# Swapping side chains on a minibinder for a Poribacteria sortilin-domain protein

The starting design is a 65-residue minibinder with two helices and two strands. It sits against a sortilin N-terminal domain-containing protein from a Poribacteria bacterium, possibly just one domain of that protein.

Target: MIGCRVDKLTPDATWALINADIPTGQYRVPMAEHQGTLYTVSVDEALASEDGGETWNTLGTRPKGTANGLIVTTAIQKHDPKAPVTLYLALQEKGIFRSTDVGQHWTPL

Starting design: QRILERADEYLRENQPVMDRMPPAILRAEGAEDDPEALARLRRSPIGFPLPDEDGRPVYLVRRYQ

The two are predicted to dock like this:
């Protein structure tokens, strides 16, 4: 899927426009992309989509709170690109939570 | 062009959280002095919600090349 370029916002980056039917419907939720997979959250769950946001699968139950940010990346202390990704979820007034098992369990940083 | 304006508005509203997460993550992971890890986190592809267009939620996902 070729997205829209938005060079003026971040000149050294490209931007893709994604139409996503995320189950929450009612709230702005953060989204992240890693290696072609989209990640987001609903009220209760962490979710992933491998088809550009057309369908979403549950990863696990997330910590309660208003989600402000989401970062998904290869584990920082690991050099192995095949290691499971680490998810970092920022909750308003609750700090950042980490999952090292792809959204199944979360611990505060 | 309207999408660019909406993305810019969203970035201004949400930039403080996005700026704070990478340093906090590195501190918790014991990698505070790793500038390459910081850059990787700051360049991580993330999506920004935009107001609905034609009744469907729309996200703008940032990717670095």
């Amino acid at each position: 899927m070729i997205g829209c370029r938005v060079d003026k916002l971040t000149p050294d980056a490209t931007w893709a426009l994604i139409n996503a039917d995320i189950p929450t419907g009612q709230y702005r939720v953060p989204m992240a992309e890693h290696q072609g997979t989209l990640y987001t959250v609903s009220v209760d769950e962490a979710l992933a989509s491998e088809d550009g946001g057309e369908t979403w699968n549950t990863l696990g139950t997330r910590p309660k709170g208003t989600a402000n940010g989401l970062i998904v990346t290869t584990a920082i202390q690991k050099h192995d690109p095949k290691a499971p990704v680490t998810l970092y979820l920022a909750l308003q007034e609750k700090g950042i939570f980490r999952s090292t098992d792809v959204g199944q369990h979360w611990t505060p940083l | 062009q309207r999408i660019l304006e909406r993305a810019d508005e969203y970035l201004r509203e949400n930039q403080p959280v996005m700026d704070r997460m990478p340093p906090a993550i590195l501190r918790a992971e014991g990698a505070e002095d790793d500038p390459e890890a910081l850059a990787r986190l700051r360049r991580s592809p993330i999506g920004f919600p935009l107001p609905d267009e034609d009744g469907r939620p729309v996200y703008l996902v940032r990717r670095y090349q």

The binder's first helix lays Met21 on a patch that includes the target's Ile71, Tyr88 and Ile96, while the second helix reaches target Ile76. The first strand makes a backbone hydrogen bond with target Met31, and the second pairs with the target's backbone from Thr14 to Ala20.

All structures here are modelled, and each effect on binding is a computational judgment of the predicted interface, not a measurement. Each variant is compared with the working design, the best one up to that point, and swaps always refer to the binder.

## V61L

Q: Binder Val61, on the second strand, touches target Ile18 and shares a backbone hydrogen bond with target Ala16. What does leucine do here?

A: Predicted binding is improved, and V61L enters the working design. Leucine keeps the backbone bond and rests against target Glu33. Its extra reach probably fills the space beside the strand better.

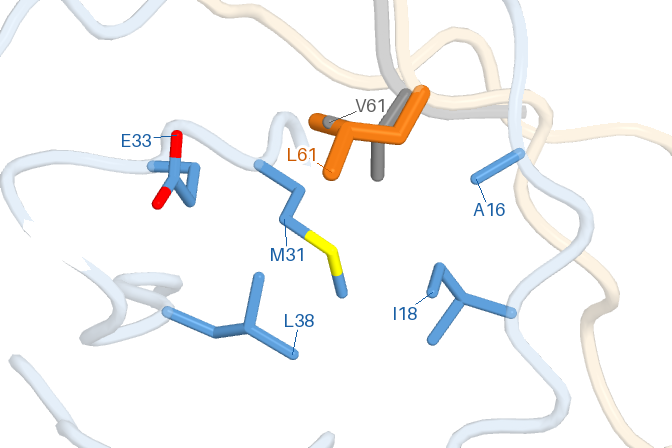
V61L, with the old side chain in gray, the new one in orange, and target residues including Ala16, Ile18 and Glu33 in blue. Only one of the repeated predictions is pictured each time, with dashes for its possible hydrogen bonds; a bond that most other predictions lack is treated as absent in the text.

## Y59F

Q: Binder Tyr59 lies among the target's Ala20, Ile22, Val29 and Met31, and hydrogen bonds to the Val29 backbone. What if phenylalanine removes its hydroxyl?

A: Predicted binding is essentially unchanged, so tyrosine stays. The ring keeps the same neighbours without the side-chain hydrogen bond, suggesting that nonpolar packing matters more here.

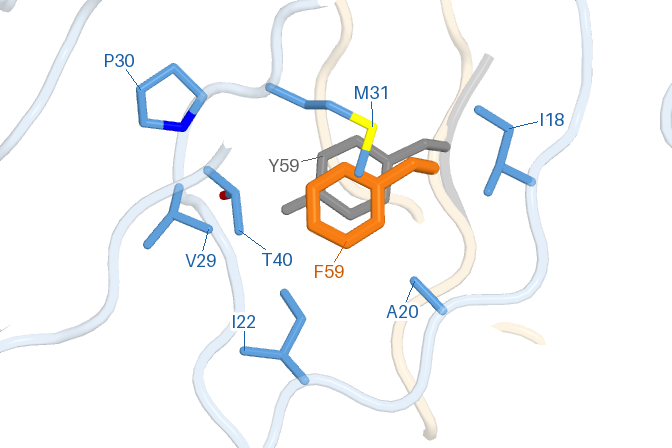
Y59F among target Ala20, Ile22, Val29 and Met31.

## F48V

Q: On the binder's first strand, Phe48 leans on target Trp15. How does the smaller valine compare?

A: It leaves predicted binding about the same and is not adopted. Valine still reaches Trp15, so an aromatic ring appears optional.

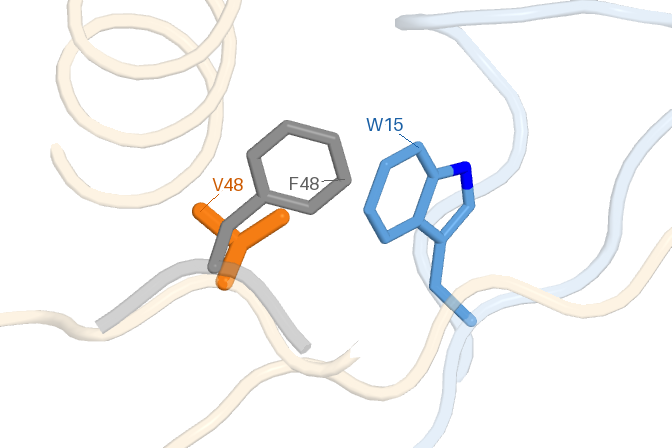
F48V beside target Trp15.

## R40F

Q: Arg40, on the binder's second helix, only grazes target Thr73, Thr74 and Ile76. What happens with phenylalanine?

A: Predicted binding is sharply reduced, and the swap is dropped. The binder can no longer be placed reliably, so there are no new contacts to interpret. A rigid ring may fit poorly where a flexible chain could bend away.

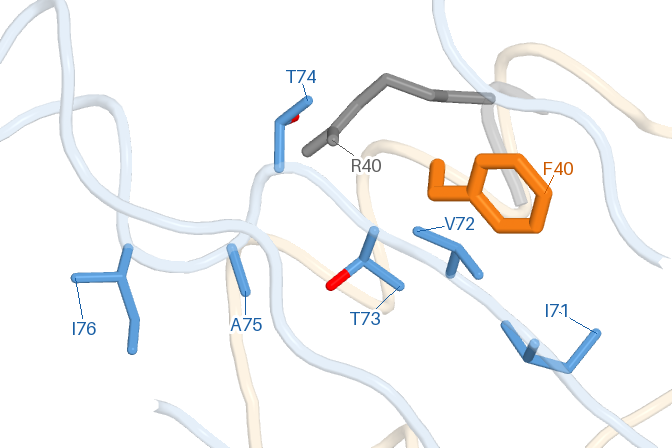
R40F with target Thr73, Thr74, Ala75 and Ile76.

## R40M

Q: And if the same arginine, with its light touch on that target stretch, becomes methionine?

A: Predicted binding is about unchanged, and arginine remains. Methionine settles against target Ala75. Taken with R40F, this hints that flexibility counts for more than charge at this position.

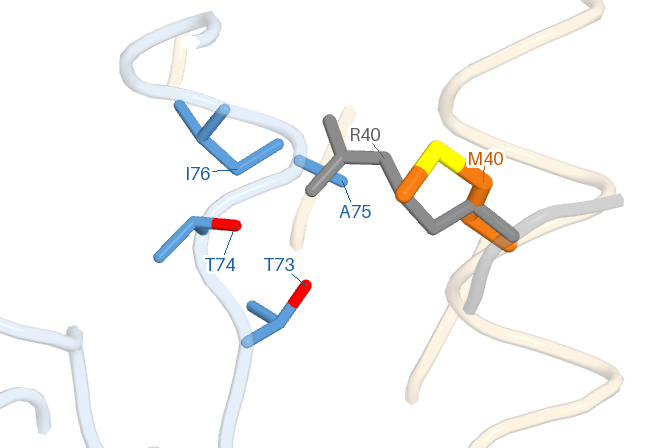
R40M near target Thr74, Ala75 and Ile76.

## G47L

Q: Binder Gly47 ties the first strand to target Met31 through a backbone hydrogen bond. What comes of giving it a leucine side chain?

A: Predicted binding is reduced, so glycine is kept. Leucine preserves the bond and meets target Ile18, Met31, Ala32 and Leu38, but binder Arg43 loses its salt bridge to target Asp12. The added bulk may nudge the binder out of position.

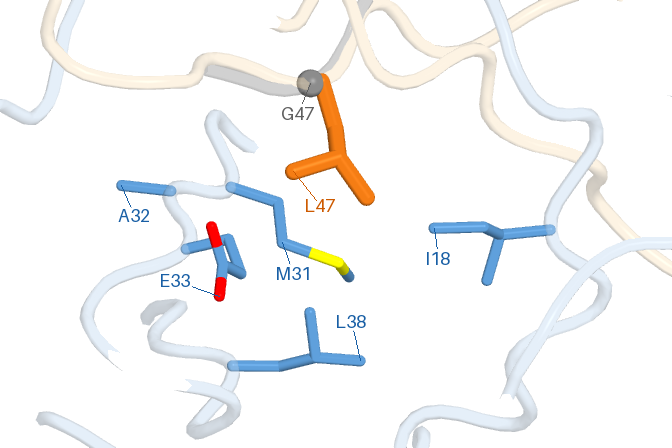
G47L with target Ile18, Met31, Ala32 and Leu38.

## D8E

Q: In the working design, Asp8 on the first helix forms a salt bridge with target Arg5. Does lengthening it to glutamate matter?

A: Yes, predicted binding is greatly reduced, and aspartate stays. Glutamate finds no stable partner, and binder Arg43, Arg62 and Arg63 each lose contact with a target residue. Other variants shed the Arg5 bridge at no cost, so that loss alone cannot explain the drop.

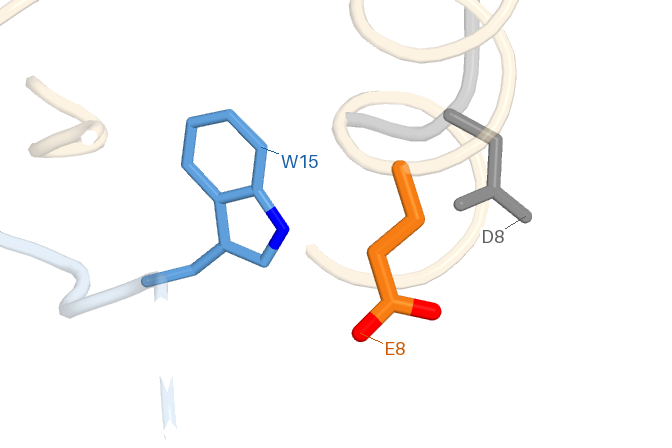
D8E near target Trp15, with the old binder laid onto the new pose.

## L61F

Q: Binder Leu61 rests on target Glu33 and pairs with the backbone of target Ala16. How does phenylalanine fare?

A: Predicted binding is reduced, and leucine holds its place. The ring adds target Ile18, Met31, Ala32 and Leu38 as neighbours, yet the salt bridges to target Arg5 and Asp12 disappear. The site seems to have a preferred size, above valine and below phenylalanine.

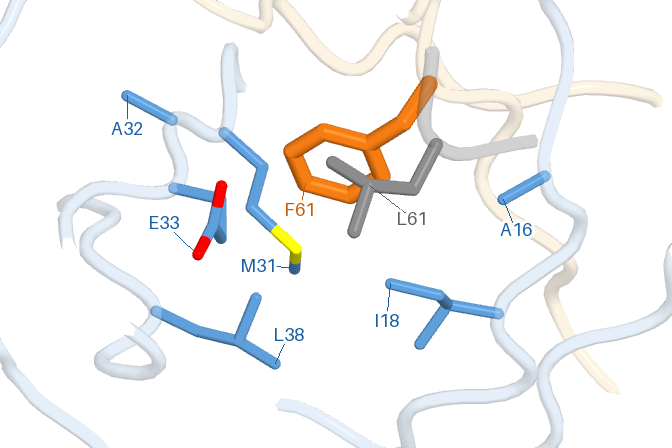
L61F among target Ile18, Met31, Glu33 and Leu38.

## P45L

Q: Pro45, in the loop before the binder's first strand, sits on target Glu33 and makes a backbone hydrogen bond with it. What does leucine change?

A: The swap reduces predicted binding and is set aside. Leucine has no lasting contact with the target. Proline's rigidity probably holds the loop where the backbones can meet.

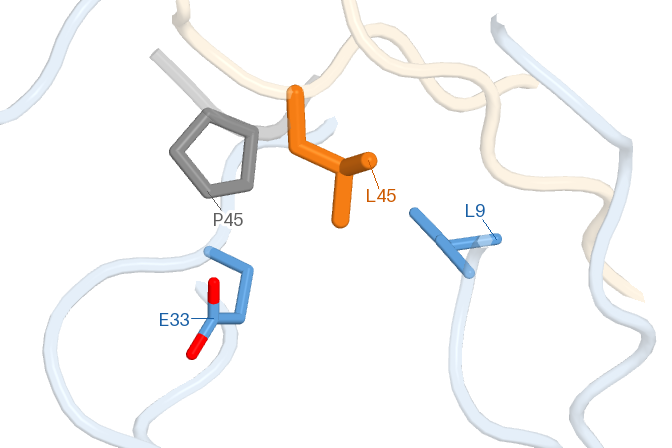
P45L with target Leu9 and Glu33.

## E9K/A31K/L60G

Q: In the binder, Glu9 has no regular target partner, Ala31 brushes target Ile76 and Gln77, and Leu60 lies against target Trp15. What if the first two become lysine and the third glycine?

A: Predicted binding is reduced, and none of the three is kept. The binder shifts, with its Lys31 against Ile76 and Gln77, its Lys9 still unengaged and its Gly60 hardly reaching Trp15. Glycine may loosen the strand, but the effects cannot be separated.

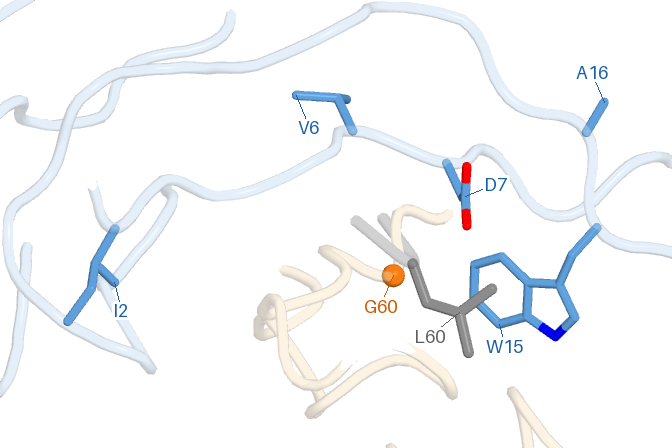
L60G with target Asp7, Trp15 and Ala16.

## P57I

Q: Pro57, on the working design's second strand, skims target Ile18, Asn19 and Ala20. Does isoleucine make a difference?

A: Predicted binding is effectively unchanged, so proline remains. Isoleucine picks up target Tyr27, a contact that apparently adds little.

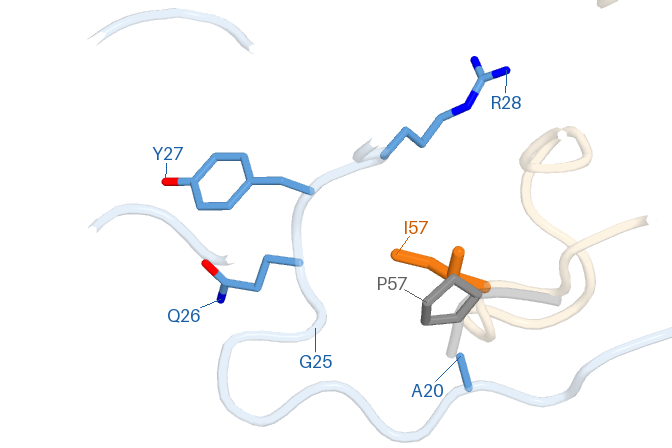
P57I near target Ala20 and Tyr27.

## P22Y/E29Q/Y59W

Q: Binder Pro22 touches target Ile71. Binder Glu29 contacts target Ile76, Gln77 and Tyr88 and forms a salt bridge with target Arg98, while binder Tyr59 occupies the patch around target Val29. What do tyrosine, glutamine and tryptophan do in their places?

A: Together they improve predicted binding, and all three join the working design. Tyr22 stays on Ile71. Gln29 gives up the salt bridge but hydrogen bonds to Tyr88 and the Ile76 backbone, and Trp59 covers target Ile18, Ile22, Val29 and Met31. Larger rings may bury more nonpolar surface, though no single swap can take the credit.

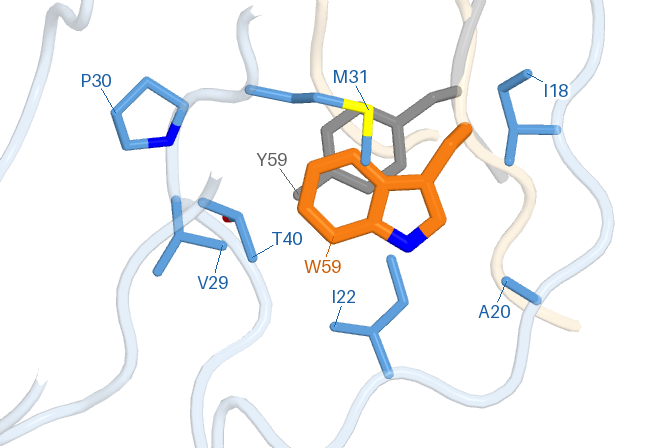
Y59W among target Ile18, Ile22, Val29 and Met31.

## M18Y

Q: Met18, on the binder's first helix, makes only glancing contact with target Gly69 and Ile71. How does tyrosine compare?

A: Predicted binding is improved, and M18Y is carried forward. Tyrosine now sits squarely against both residues. Because glycine has no side chain, Gly69 probably offers a flat spot that suits a ring.

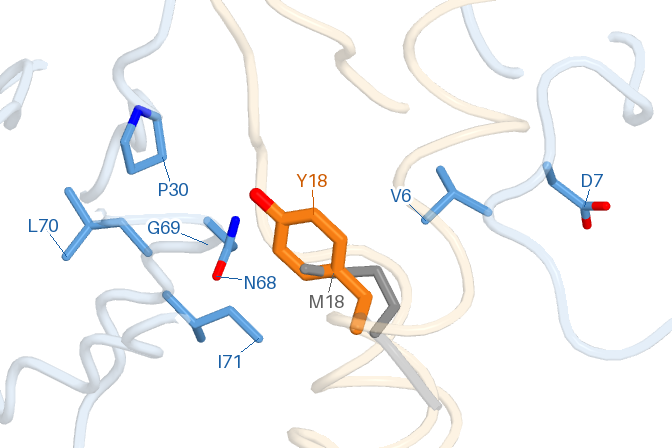
M18Y with target Asn68, Gly69 and Ile71.

## R20I

Q: Binder Arg20, on the same helix, is just within reach of target Ile96. What happens with isoleucine?

A: Predicted binding is reduced, so arginine stays. Isoleucine is equally peripheral, and its own contacts do not explain the result. Binder Leu4 and Asp8 let go of target Trp15, which may point to an indirect effect on the helix.

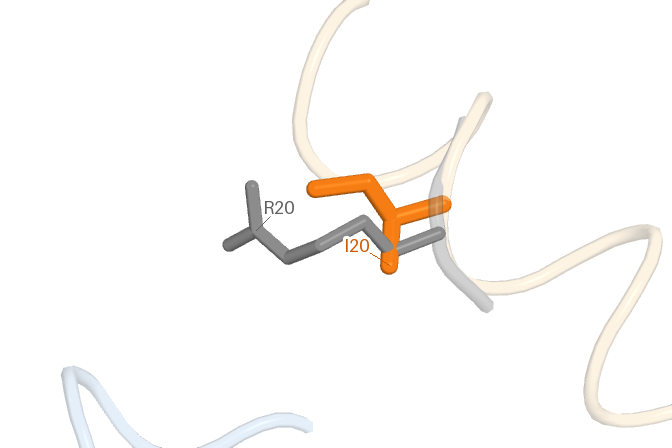
R20I, with no target residue close enough to be drawn.

## Q15A/V17L/A31V

Q: Binder Gln15 meets target Val6, binder Val17 meets target Asn68, and binder Ala31 now has no consistent contact. What follows from swapping in alanine, leucine and valine?

A: This variant has reduced predicted binding and is dropped. Ala15 and Leu17 keep the old partners and add target Asp7 and Ala90 respectively, while Val31 reaches target Ile76. These contacts reveal neither the cause nor the swap responsible.

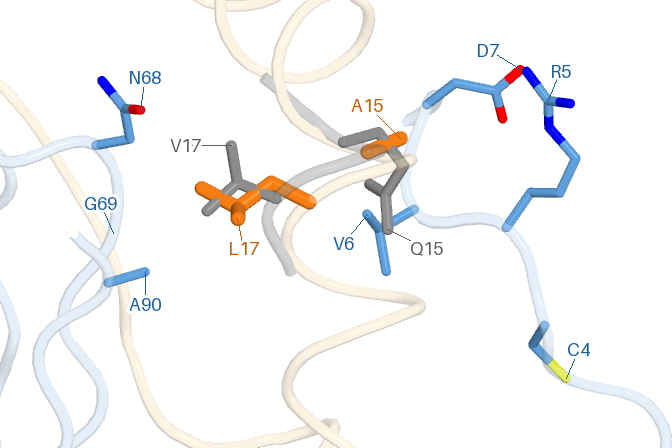
V17L and Q15A with target Val6, Asp7, Asn68 and Ala90.

## L26K/F48M/L60F

Q: Binder Leu26 grazes target Ile76. Binder Phe48 and Leu60 both touch target Trp15, and Leu60 also touches target Leu17. How do lysine, methionine and phenylalanine fare there?

A: Predicted binding is reduced, and the working design stands. Met48 and Phe60 retain those partners, while Lys26 has none. With so little changing in the contacts, the reason is unclear.

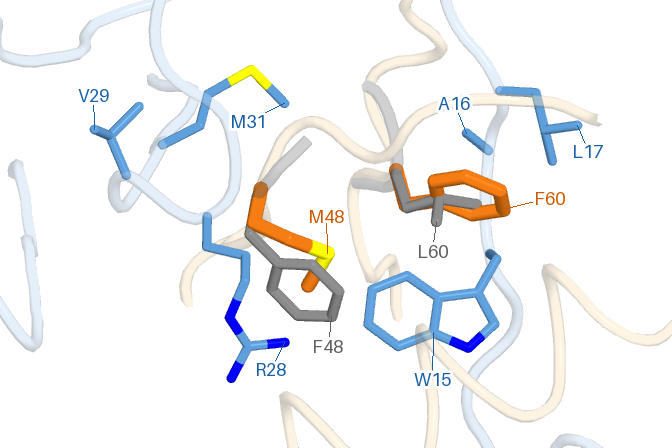
L60F and F48M beside target Trp15 and Leu17.

## A31I

Q: Ala31 sits in the loop between the binder's helices, largely clear of the target. What does isoleucine do as a lone swap?

A: Predicted binding is reduced by a wide margin, so alanine is retained. Isoleucine presses on target Ile76, while binder Ala7, Asp8 and Leu11 all lose target Trp15. Bulk here may lever the first helix out of place, which would fit the setbacks in the variants carrying lysine or valine at this position.

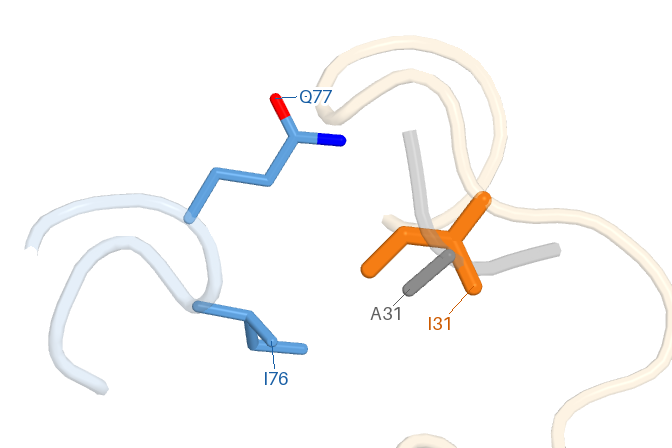
A31I next to target Ile76 and Gln77.

## R12G/Y18S/M21V

Q: On the binder's first helix, Arg12 has no fixed partner, Tyr18 covers target Gly69 and Ile71, and Met21 spans those two plus target Tyr88, Leu89, Ala90 and Ile96. What if they become glycine, serine and valine?

A: Predicted binding is greatly reduced, and the variant is discarded. Ser18 loses the target, Val21 keeps only Ile96, and Gly12 merely brushes target Arg5. Lost packing is a likely cause, although glycine could also weaken the helix.

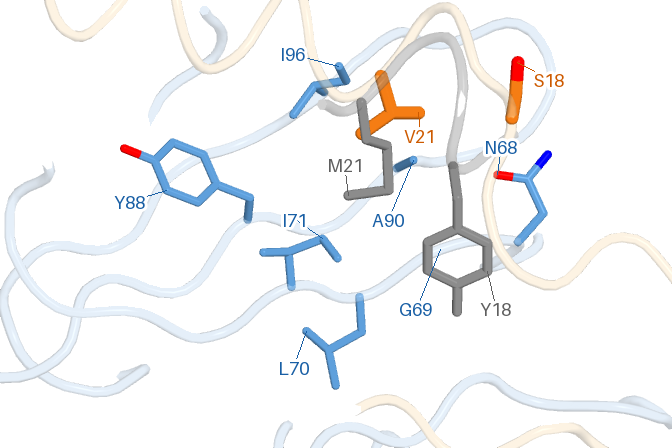
M21V and Y18S with target Gly69, Ile71, Tyr88 and Ile96.

## The final design: M18Y/P22Y/E29Q/Y59W/V61L

The best design overall carries these five swaps. Its predicted binding is greatly improved over the start, and its interface is modelled with confidence.

Final design: QRILERADEYLRENQPVYDRMYPAILRAQGAEDDPEALARLRRSPIGFPLPDEDGRPVWLLRRYQ

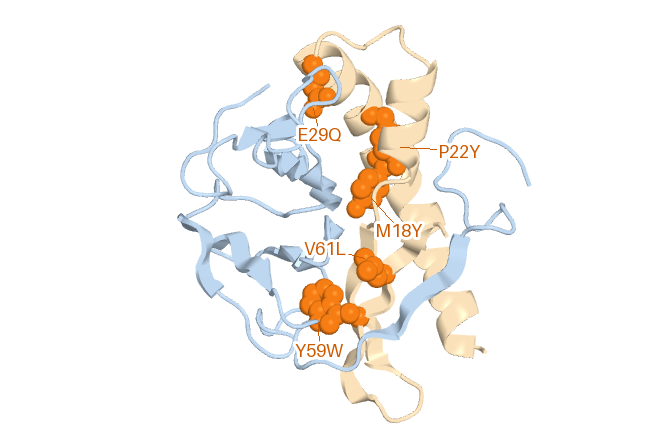
The final complex, with the target in pale blue, the binder in pale orange and the side chains that differ from the start as orange spheres.

## What this target wants from a binder

The predictions favor backbone pairing supported by well-sized nonpolar side chains. Binder positions 59, 61 and 63 pair with target Ile18, Ala16 and Thr14, while binder Pro45 and Gly47 hold target Glu33 and Met31. Position 59 suits an aromatic ring, with no need for a hydroxyl, and position 61 does best with leucine among the residues tried.

On the first helix, they favor tyrosine at 18 beside the far-reaching Met21, covering the target's surface around Gly69 and Ile71. Binder Tyr22 and Gln29 fit nearby, though their benefit is seen only together with Trp59. Target Trp15 is another hub, surrounded by binder Leu4, Ala7, Asp8, Leu11, Phe48 and Leu60, with valine also tolerated at 48.

The predictions argue against added bulk at binder positions 31 and 47, phenylalanine at 40 or 61, glutamate at 8, isoleucine at 20 and leucine at 45. Several such swaps gain contacts locally while losing others farther away, so a larger side chain seems favored only where it fits without unsettling the rest of the interface.